The target is the C-terminal domain of a Streptomyces TetR-family transcriptional regulator: MDMIGDNLCRPGFRGCGFLNAAAEYPDPTHRVRVRIAEHRRWFHGVLRAVVRDAGHPDPERVARTLVVLRDGAMVGGYLDDPRAIRATLREAAENLLTS

The starting binder is a nanobody, numbered sequentially rather than by an antibody scheme: QVQLVESGGGLVQAGGSLRLSCAVSGRTSLLIGLGWFRQAPGKEREFVATIIRADDSTLYADSVKGRFTISRDTAKNMVFLQMNSLKIEDTALYYCAVEGFLLATPHMTVSTVDYWGQGTQVTVSS

In silico complex, binder last:
């Protein structure tokens, strides 16, 4: 369980281990799904905090959008060119902070 | 895009103390985790400590717990490692490391680091 988040969700790879594990366990009360949800709440929370500290007036919305972009980059890095996807994600995230 | 400059390394006797500093500059808005790794000759780079920007929560390698303290100065974008009760086995090249939002996890690893410093040498003598 603990190694899923540490080793499997990296862009430019063969997808995200959290996404693959979630597809294998459709019941959201399964302990794998609970661990994934805990990690995603942590991730969203830290993003909200750093966006707020950067001075954005709507840190909750920006953080949710960043999570969506990250999820897309994990799929894009699996299916397409991970270097290009990483660069695109960084540009999109920077533009979002100034919107 | 992000630059990391370490300082504060040097030669120190066992039982002594050093304080490492890391100046972080560039596009820092979405950096999530800041930390320190070390590499002794012939060994792989290993985790030492991390601090999360959101809440200043910290995590330490077992080998340094109680002896090392990570901290930061948000106004100056500085990260520090206070190293007390130094042992000969702490001898290594110490690297500042940061995680951006894309790779961030609660447990910083070599594979989740986006940017590395050049390292500062710490040598502990008997």
């Amino acid at each position: 369980m603990d190694m899923i988040g540490d080793n499997l969700c990296r862009p430019g790879f063969r997808g995200c281990g959290f996404l693959n594990a979630a597809a294998e366990y459709p019941d959201p009360t399964h302990r794998v799904r609970v661990r994934i949800a805990e990690h995603r709440r942590w991730f969203h929370g830290v993003l909200r905090a750093v966006v707020r500290d950067a001075g954005h007036p709507d840190p909750e919305r920006v953080a949710r959008t960043l999570v969506v972009l990250r999820d897309g980059a994990m799929v894009g890095g699996y299916l397409d060119d991970p270097r290009a996807i990483r660069a695109t994600l960084r540009e999109a995230a920077e533009n979002l902070l100034t919107s | 895009q992000v630059q990391l400059v370490e300082s504060g390394g040097g030669l120190v006797q066992a039982g002594g103390s050093l304080r490492l500093s890391c100046a972080v500059s560039g596009r820092t808005s979405l950096l999530i985790g800041l930390g320190w790794f070390r590499q002794a000759p012939g060994k792989e780079r290993e985790f030492v400590a991390t601090i999360i920007r959101a809440d200043d929560s910290t995590l330490y390698a077992d080998s340094v717990k109680g002896r090392f303290t990570i901290s930061r100065d948000t106004a100056k974008n500085m990260v520090f490692l206070q190293m007390n009760s130094l042992k000969i086995e702490d001898t290594a090249l110490y690297y500042c490391a940061v995680e951006g939002f894309l790779l961030a996890t609660p447990h910083m690893t070599v594979s989740t680091v986006d940017y590395w410093g050049q390292g500062t040498q710490v040598t502990v003598s008997s």

The site is mostly helical, with a hydrophobic patch bordered by charged residues. The binder's CDR1 and CDR2 cover target V46, V50 and L97. From CDR3, F101 rests against target L47, L66, L89 and A93, while the L102 backbone hydrogen-bonds to target R70. All structures and binding effects here are predictions, not measurements. Each mutant is compared with its parent, the best design up to that point.

With S111→D in CDR3, predicted affinity stays about where it was. Serine hydrogen-bonds to target R10; aspartate makes this a salt bridge and touches target P11. Binder D114 also pairs with target R86, but L102 and L103 lose some contacts, which may offset the gains. The parent stays.

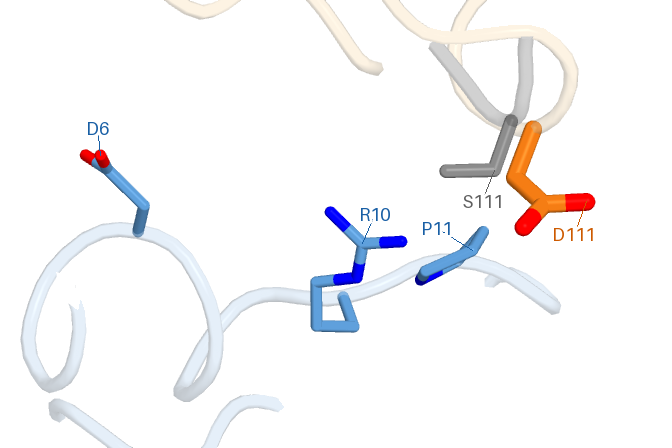
S111→D beside target D6, R10 and P11, with the old side chain gray, the new one orange and target residues blue. Throughout, dashed lines are the polar contacts of just the one model drawn; the description keeps to bonds found in a majority of the models.

Y115→F in CDR3 is likely neutral for binding. Either ring only grazes target R90, so the hydroxyl seems to contribute little. Tyrosine is retained.

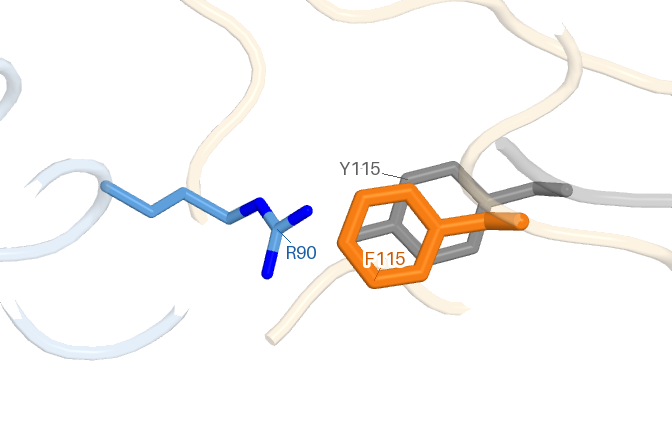
Y115→F beside target R90.

Once S111→Q is introduced, the modelled interaction persists much as before. Glutamine finds no lasting partner, and both S111's hydrogen bond and L103's contact with target R10 disappear. R10 therefore looks dispensable as an anchor. We keep serine.

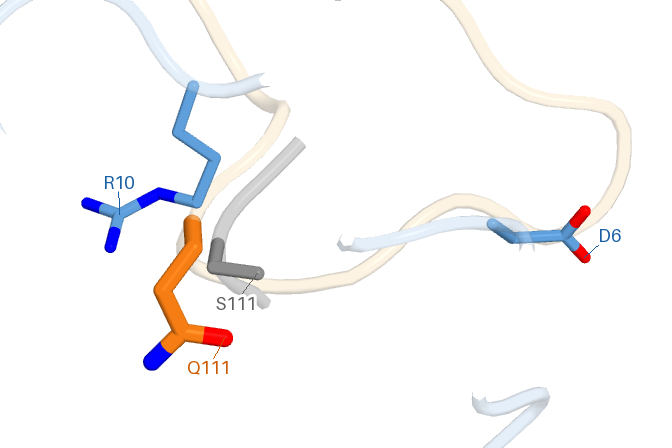
S111→Q near target D6 and R10.

The predicted interface after T105→S in CDR3 is about as stable as before. Threonine brushes target G5, D6, H39 and W42, and serine only W42. Such glancing contacts apparently count for little, and the parent stands.

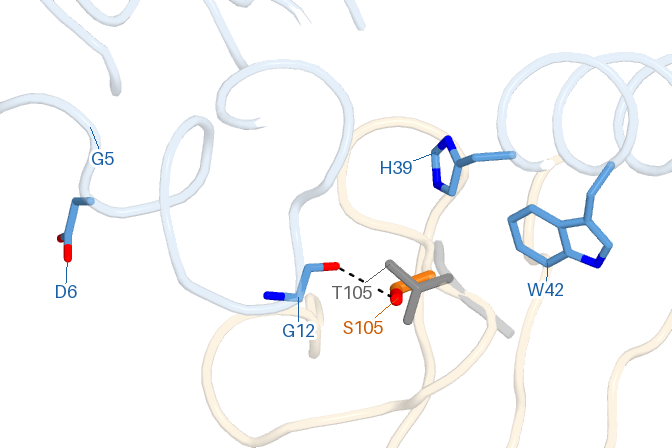
T105→S with target G5, D6, G12, H39 and W42.

The S29→R form, altered in CDR1, is predicted to perform better than the parent. Serine hardly reaches target V50 and L97, whereas arginine lies against L97 and forms a salt bridge with target E94. A long aliphatic stem with a charged tip suits a spot where a leucine neighbours an acid, and this seems to outweigh a few contacts lost by F101 and L102. This mutant becomes the parent.

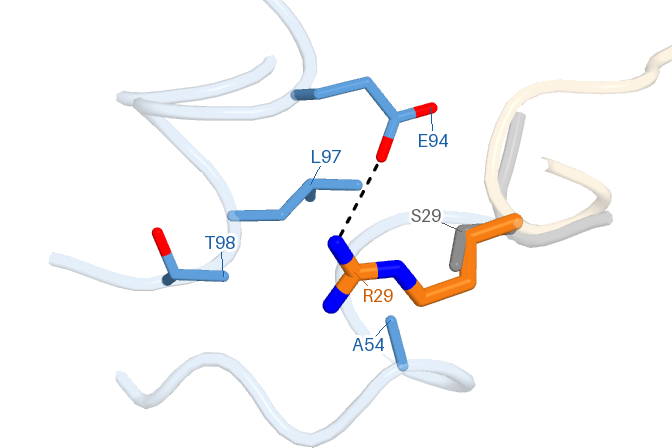
S29→R with target A54, E94, L97 and T98.

According to the prediction, L103→P with T109→V makes the binder far worse at holding the target. In the parent, these CDR3 residues respectively contact target P11 and skim target D6; the mutant cannot be placed reliably. Proline may distort the loop beside L102, but the two substitutions cannot be separated. Both are dropped.

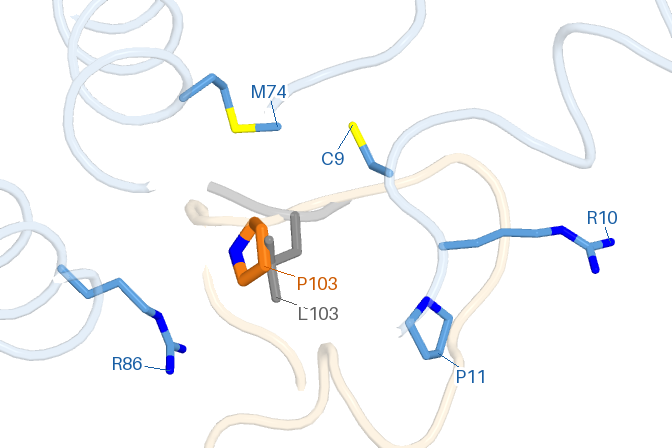
L103→P with target C9, R10, P11, M74 and R86.

With A104→D in CDR3, computed affinity falls sharply. Alanine's backbone hydrogen-bonds to target R70. Aspartate instead forms a salt bridge with R70 and a backbone hydrogen bond to target H39, while L102 loses both its hydrogen bond and its packing with R70. My reading is that the new pairing disrupts a better arrangement, perhaps with a further cost for burying a carboxylate. Alanine stays.

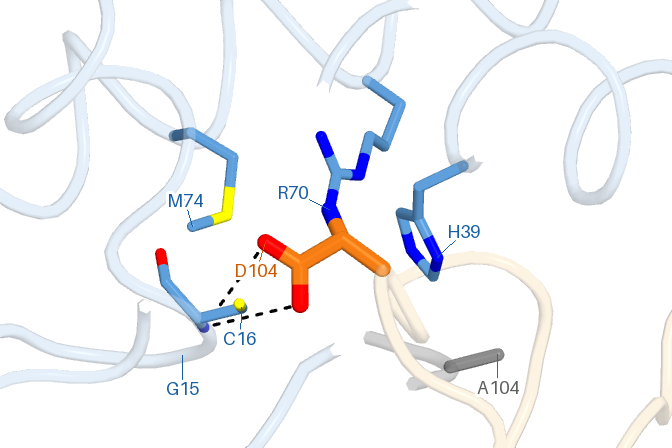
A104→D with target G15, C16, H39, R70 and M74, the old binder laid onto the new pose.

L31→M with L102→V is likely neutral relative to the parent. Binder position 31 only brushes target V50 either way. Valine gives up leucine's packing against target R70, R86 and R90 and touches L89 instead, but keeps the backbone hydrogen bond to R70. That bond may matter more than the exact side chain. Neither substitution is kept.

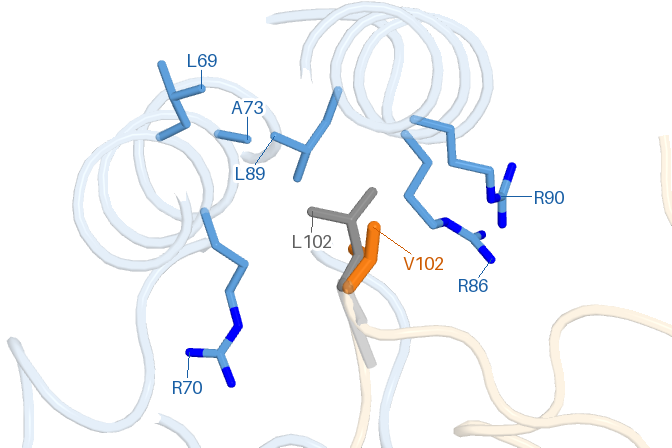
L102→V with target L69, R70, A73, R86, L89 and R90.

Once R29→K and L31→H are introduced, the predicted interaction weakens greatly. Lysine still meets target L97 but, despite its charge, loses the salt bridge to E94. Histidine, like leucine, just skims target V50. The missing bridge is a plausible cause, though a polar residue at 31 could also unsettle CDR1. The parent is unchanged.

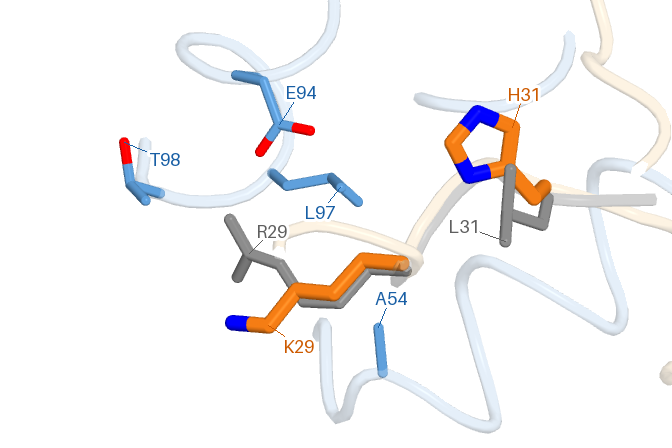
R29→K and L31→H with target A54, E94, L97 and T98.

The modelled interface after R29→Y with L31→P is much less stable. No trustworthy binding geometry emerges, so there are no new contacts to read. Tyrosine cannot replace arginine's salt bridge to target E94, and proline may reshape CDR1; either could be responsible. Both are discarded.

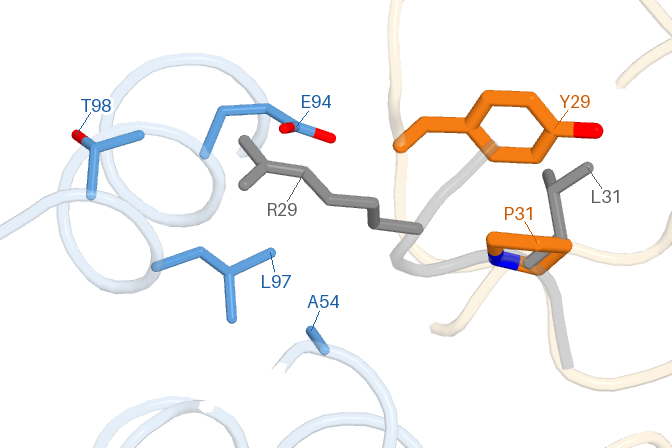
R29→Y and L31→P laid onto the parent's pose, with target A54, E94, L97 and T98.

The form carrying L103→N and T109→L is expected to perform on a par with the parent. Asparagine trades leucine's contact with target P11 for a hydrogen bond to target R86, and position 109 loses its faint touch on target D6. Neither original side chain seems essential, which fits the suspicion about proline at 103 without proving it. The parent stays.

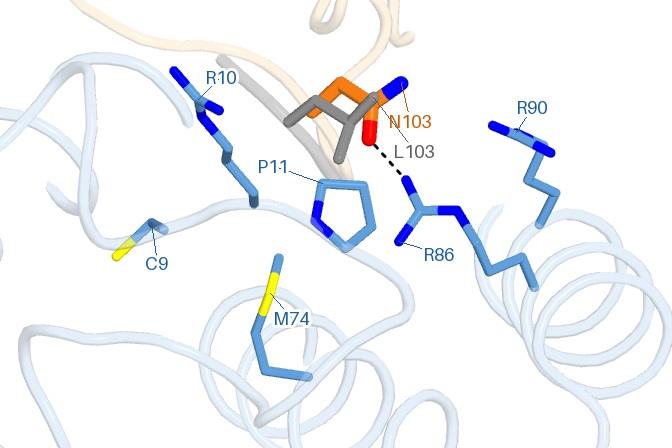
L103→N with target C9, R10, P11, M74, R86 and R90.

According to the prediction, P106→R in CDR3 makes the binder better at holding the target. Arginine preserves proline's contact with target W42 and also reaches D6, though without a salt bridge. Elsewhere, binder I52 meets target V46, and F101 exchanges target L47 for L69 and gains a backbone hydrogen bond to R70. Arginine suits an aromatic neighbour with an acid nearby, but the benefit could also come from the loop resettling without proline. This is the new parent.

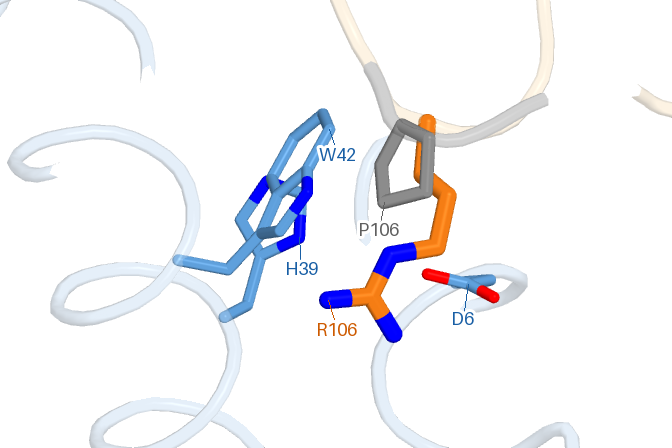
P106→R with target D6, H39 and W42.

With E99→Q and F101→W together in CDR3, predicted affinity rises. Neither residue at 99 makes a persistent target contact. Tryptophan keeps phenylalanine's contacts with target L66 and A93 and exchanges L69 and R70 for L47 and L89. The backbone hydrogen bonds from 101 and 104 to R70 are lost, as are two CDR2 contacts. The larger ring plausibly fills the hydrophobic patch better, but removing the charge at 99 may help indirectly, so the credit belongs to the pair. Both are carried forward.

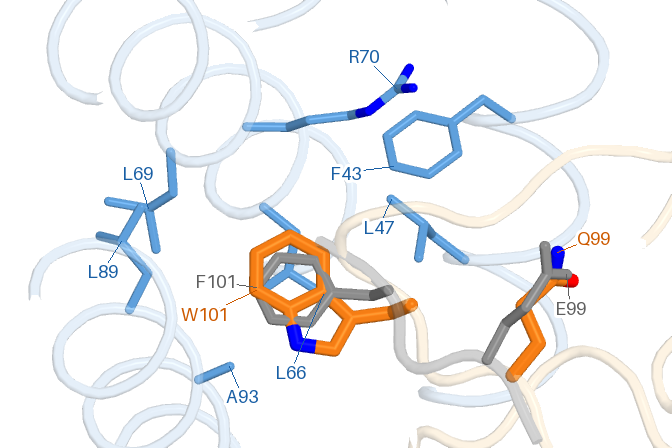
F101→W and E99→Q with target F43, L47, L66, L69, R70, L89 and A93.

R29→L is likely detrimental to binding. Leucine keeps arginine's contacts with target A54 and L97 but cannot pair with E94. Binder R27 switches its salt bridge from target E91 to E94, and L30 and W101 both lose target A93. This single substitution suggests that hydrophobic contact alone does not replace arginine's charged tip. R29 stays.

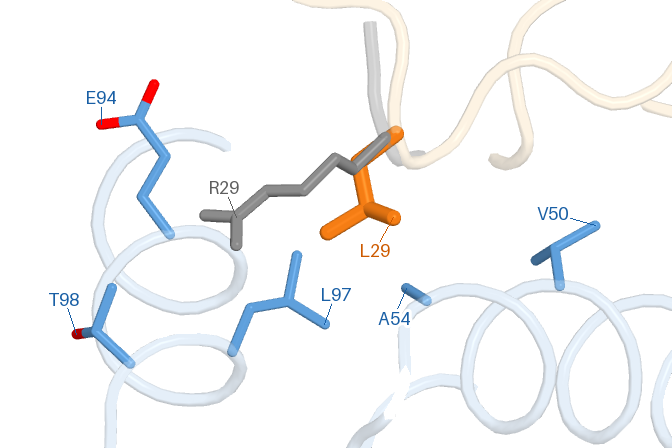
R29→L with target V50, A54, E94, L97 and T98.

Once R27→Q is introduced in CDR1, the computed interaction is essentially unaltered. Glutamine still lies against target E94 but loses the salt bridge to E91. That bridge evidently adds little, perhaps because water competes for it. Arginine is retained.

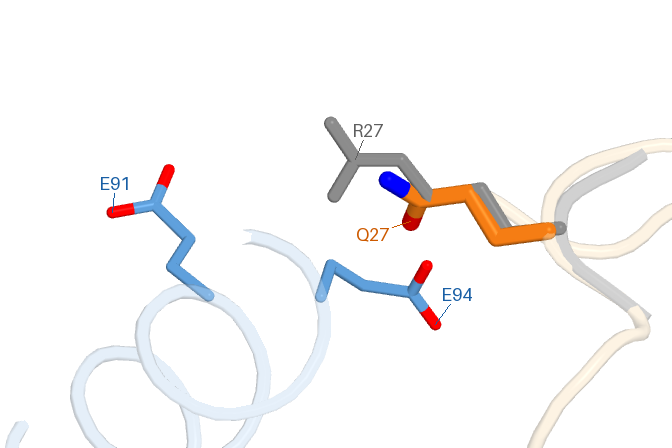
R27→Q with target E91 and E94.

The predicted interface after S111→D, now on the current parent, is about as stable as before. Serine here only grazes target G12, and aspartate makes no consistent contact, so its earlier bridge to R10 does not recur. Serine stays.

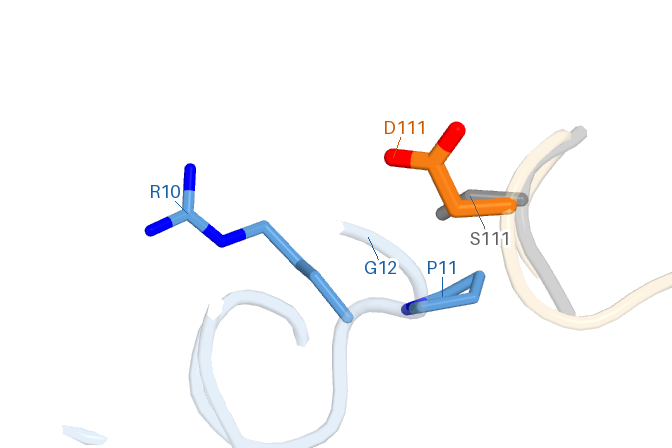
S111→D near target R10, P11 and G12.

The form with R29→G and L30→R is predicted to perform far worse than the parent. Glycine abandons target A54, L97 and E94. The arginine at 30 takes over the E94 salt bridge, but without leucine's contacts with target A93 and L97. The binder shifts, and R27 loses both target glutamates. A bridge to E94 is apparently insufficient without the surrounding hydrophobic fit. Neither substitution is kept.

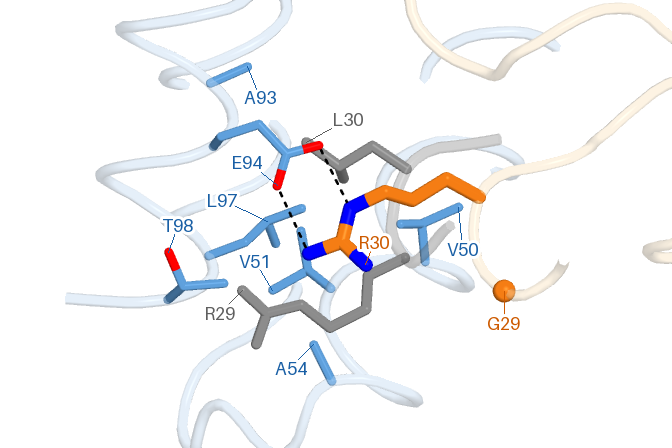
R29→G and L30→R with target V50, V51, A54, A93, E94, L97 and T98.

The best design overall carries S29→R, E99→Q, F101→W and P106→R. It is predicted to bind far better than the starting nanobody, with moderate confidence in the modelled interface. Its sequence is: QVQLVESGGGLVQAGGSLRLSCAVSGRTRLLIGLGWFRQAPGKEREFVATIIRADDSTLYADSVKGRFTISRDTAKNMVFLQMNSLKIEDTALYYCAVQGWLLATRHMTVSTVDYWGQGTQVTVSS

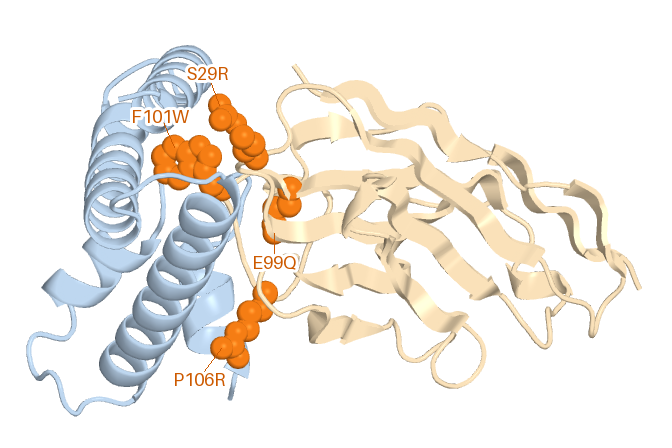
The final complex, with the target pale blue, the binder pale orange and side chains that differ from the start as orange spheres.

For this target, the predictions favor hydrophobic coverage supported by well-placed arginines. Binder position 101 wants a large aromatic against target L47, L66, L89 and A93, with tryptophan favored in combination with Q99. Aliphatic residues at binder positions 30 and 32 cover target A93, L97, V46 and V50. Position 29 prefers arginine, which both lies against target L97 and pairs with E94, and arginine also suits position 106, beside target W42. The binder backbone at 102 is best left hydrogen-bonded to target R70, with a small, uncharged residue at 104.

Binder positions 27, 105, 111 and 115 tolerate the substitutions tried, and not every salt bridge earns a predicted gain. The models argue against aspartate at 104 and against replacing R29 or moving its charge to position 30. Prolines at 31 and 103 also warrant caution, although each is seen only alongside another substitution.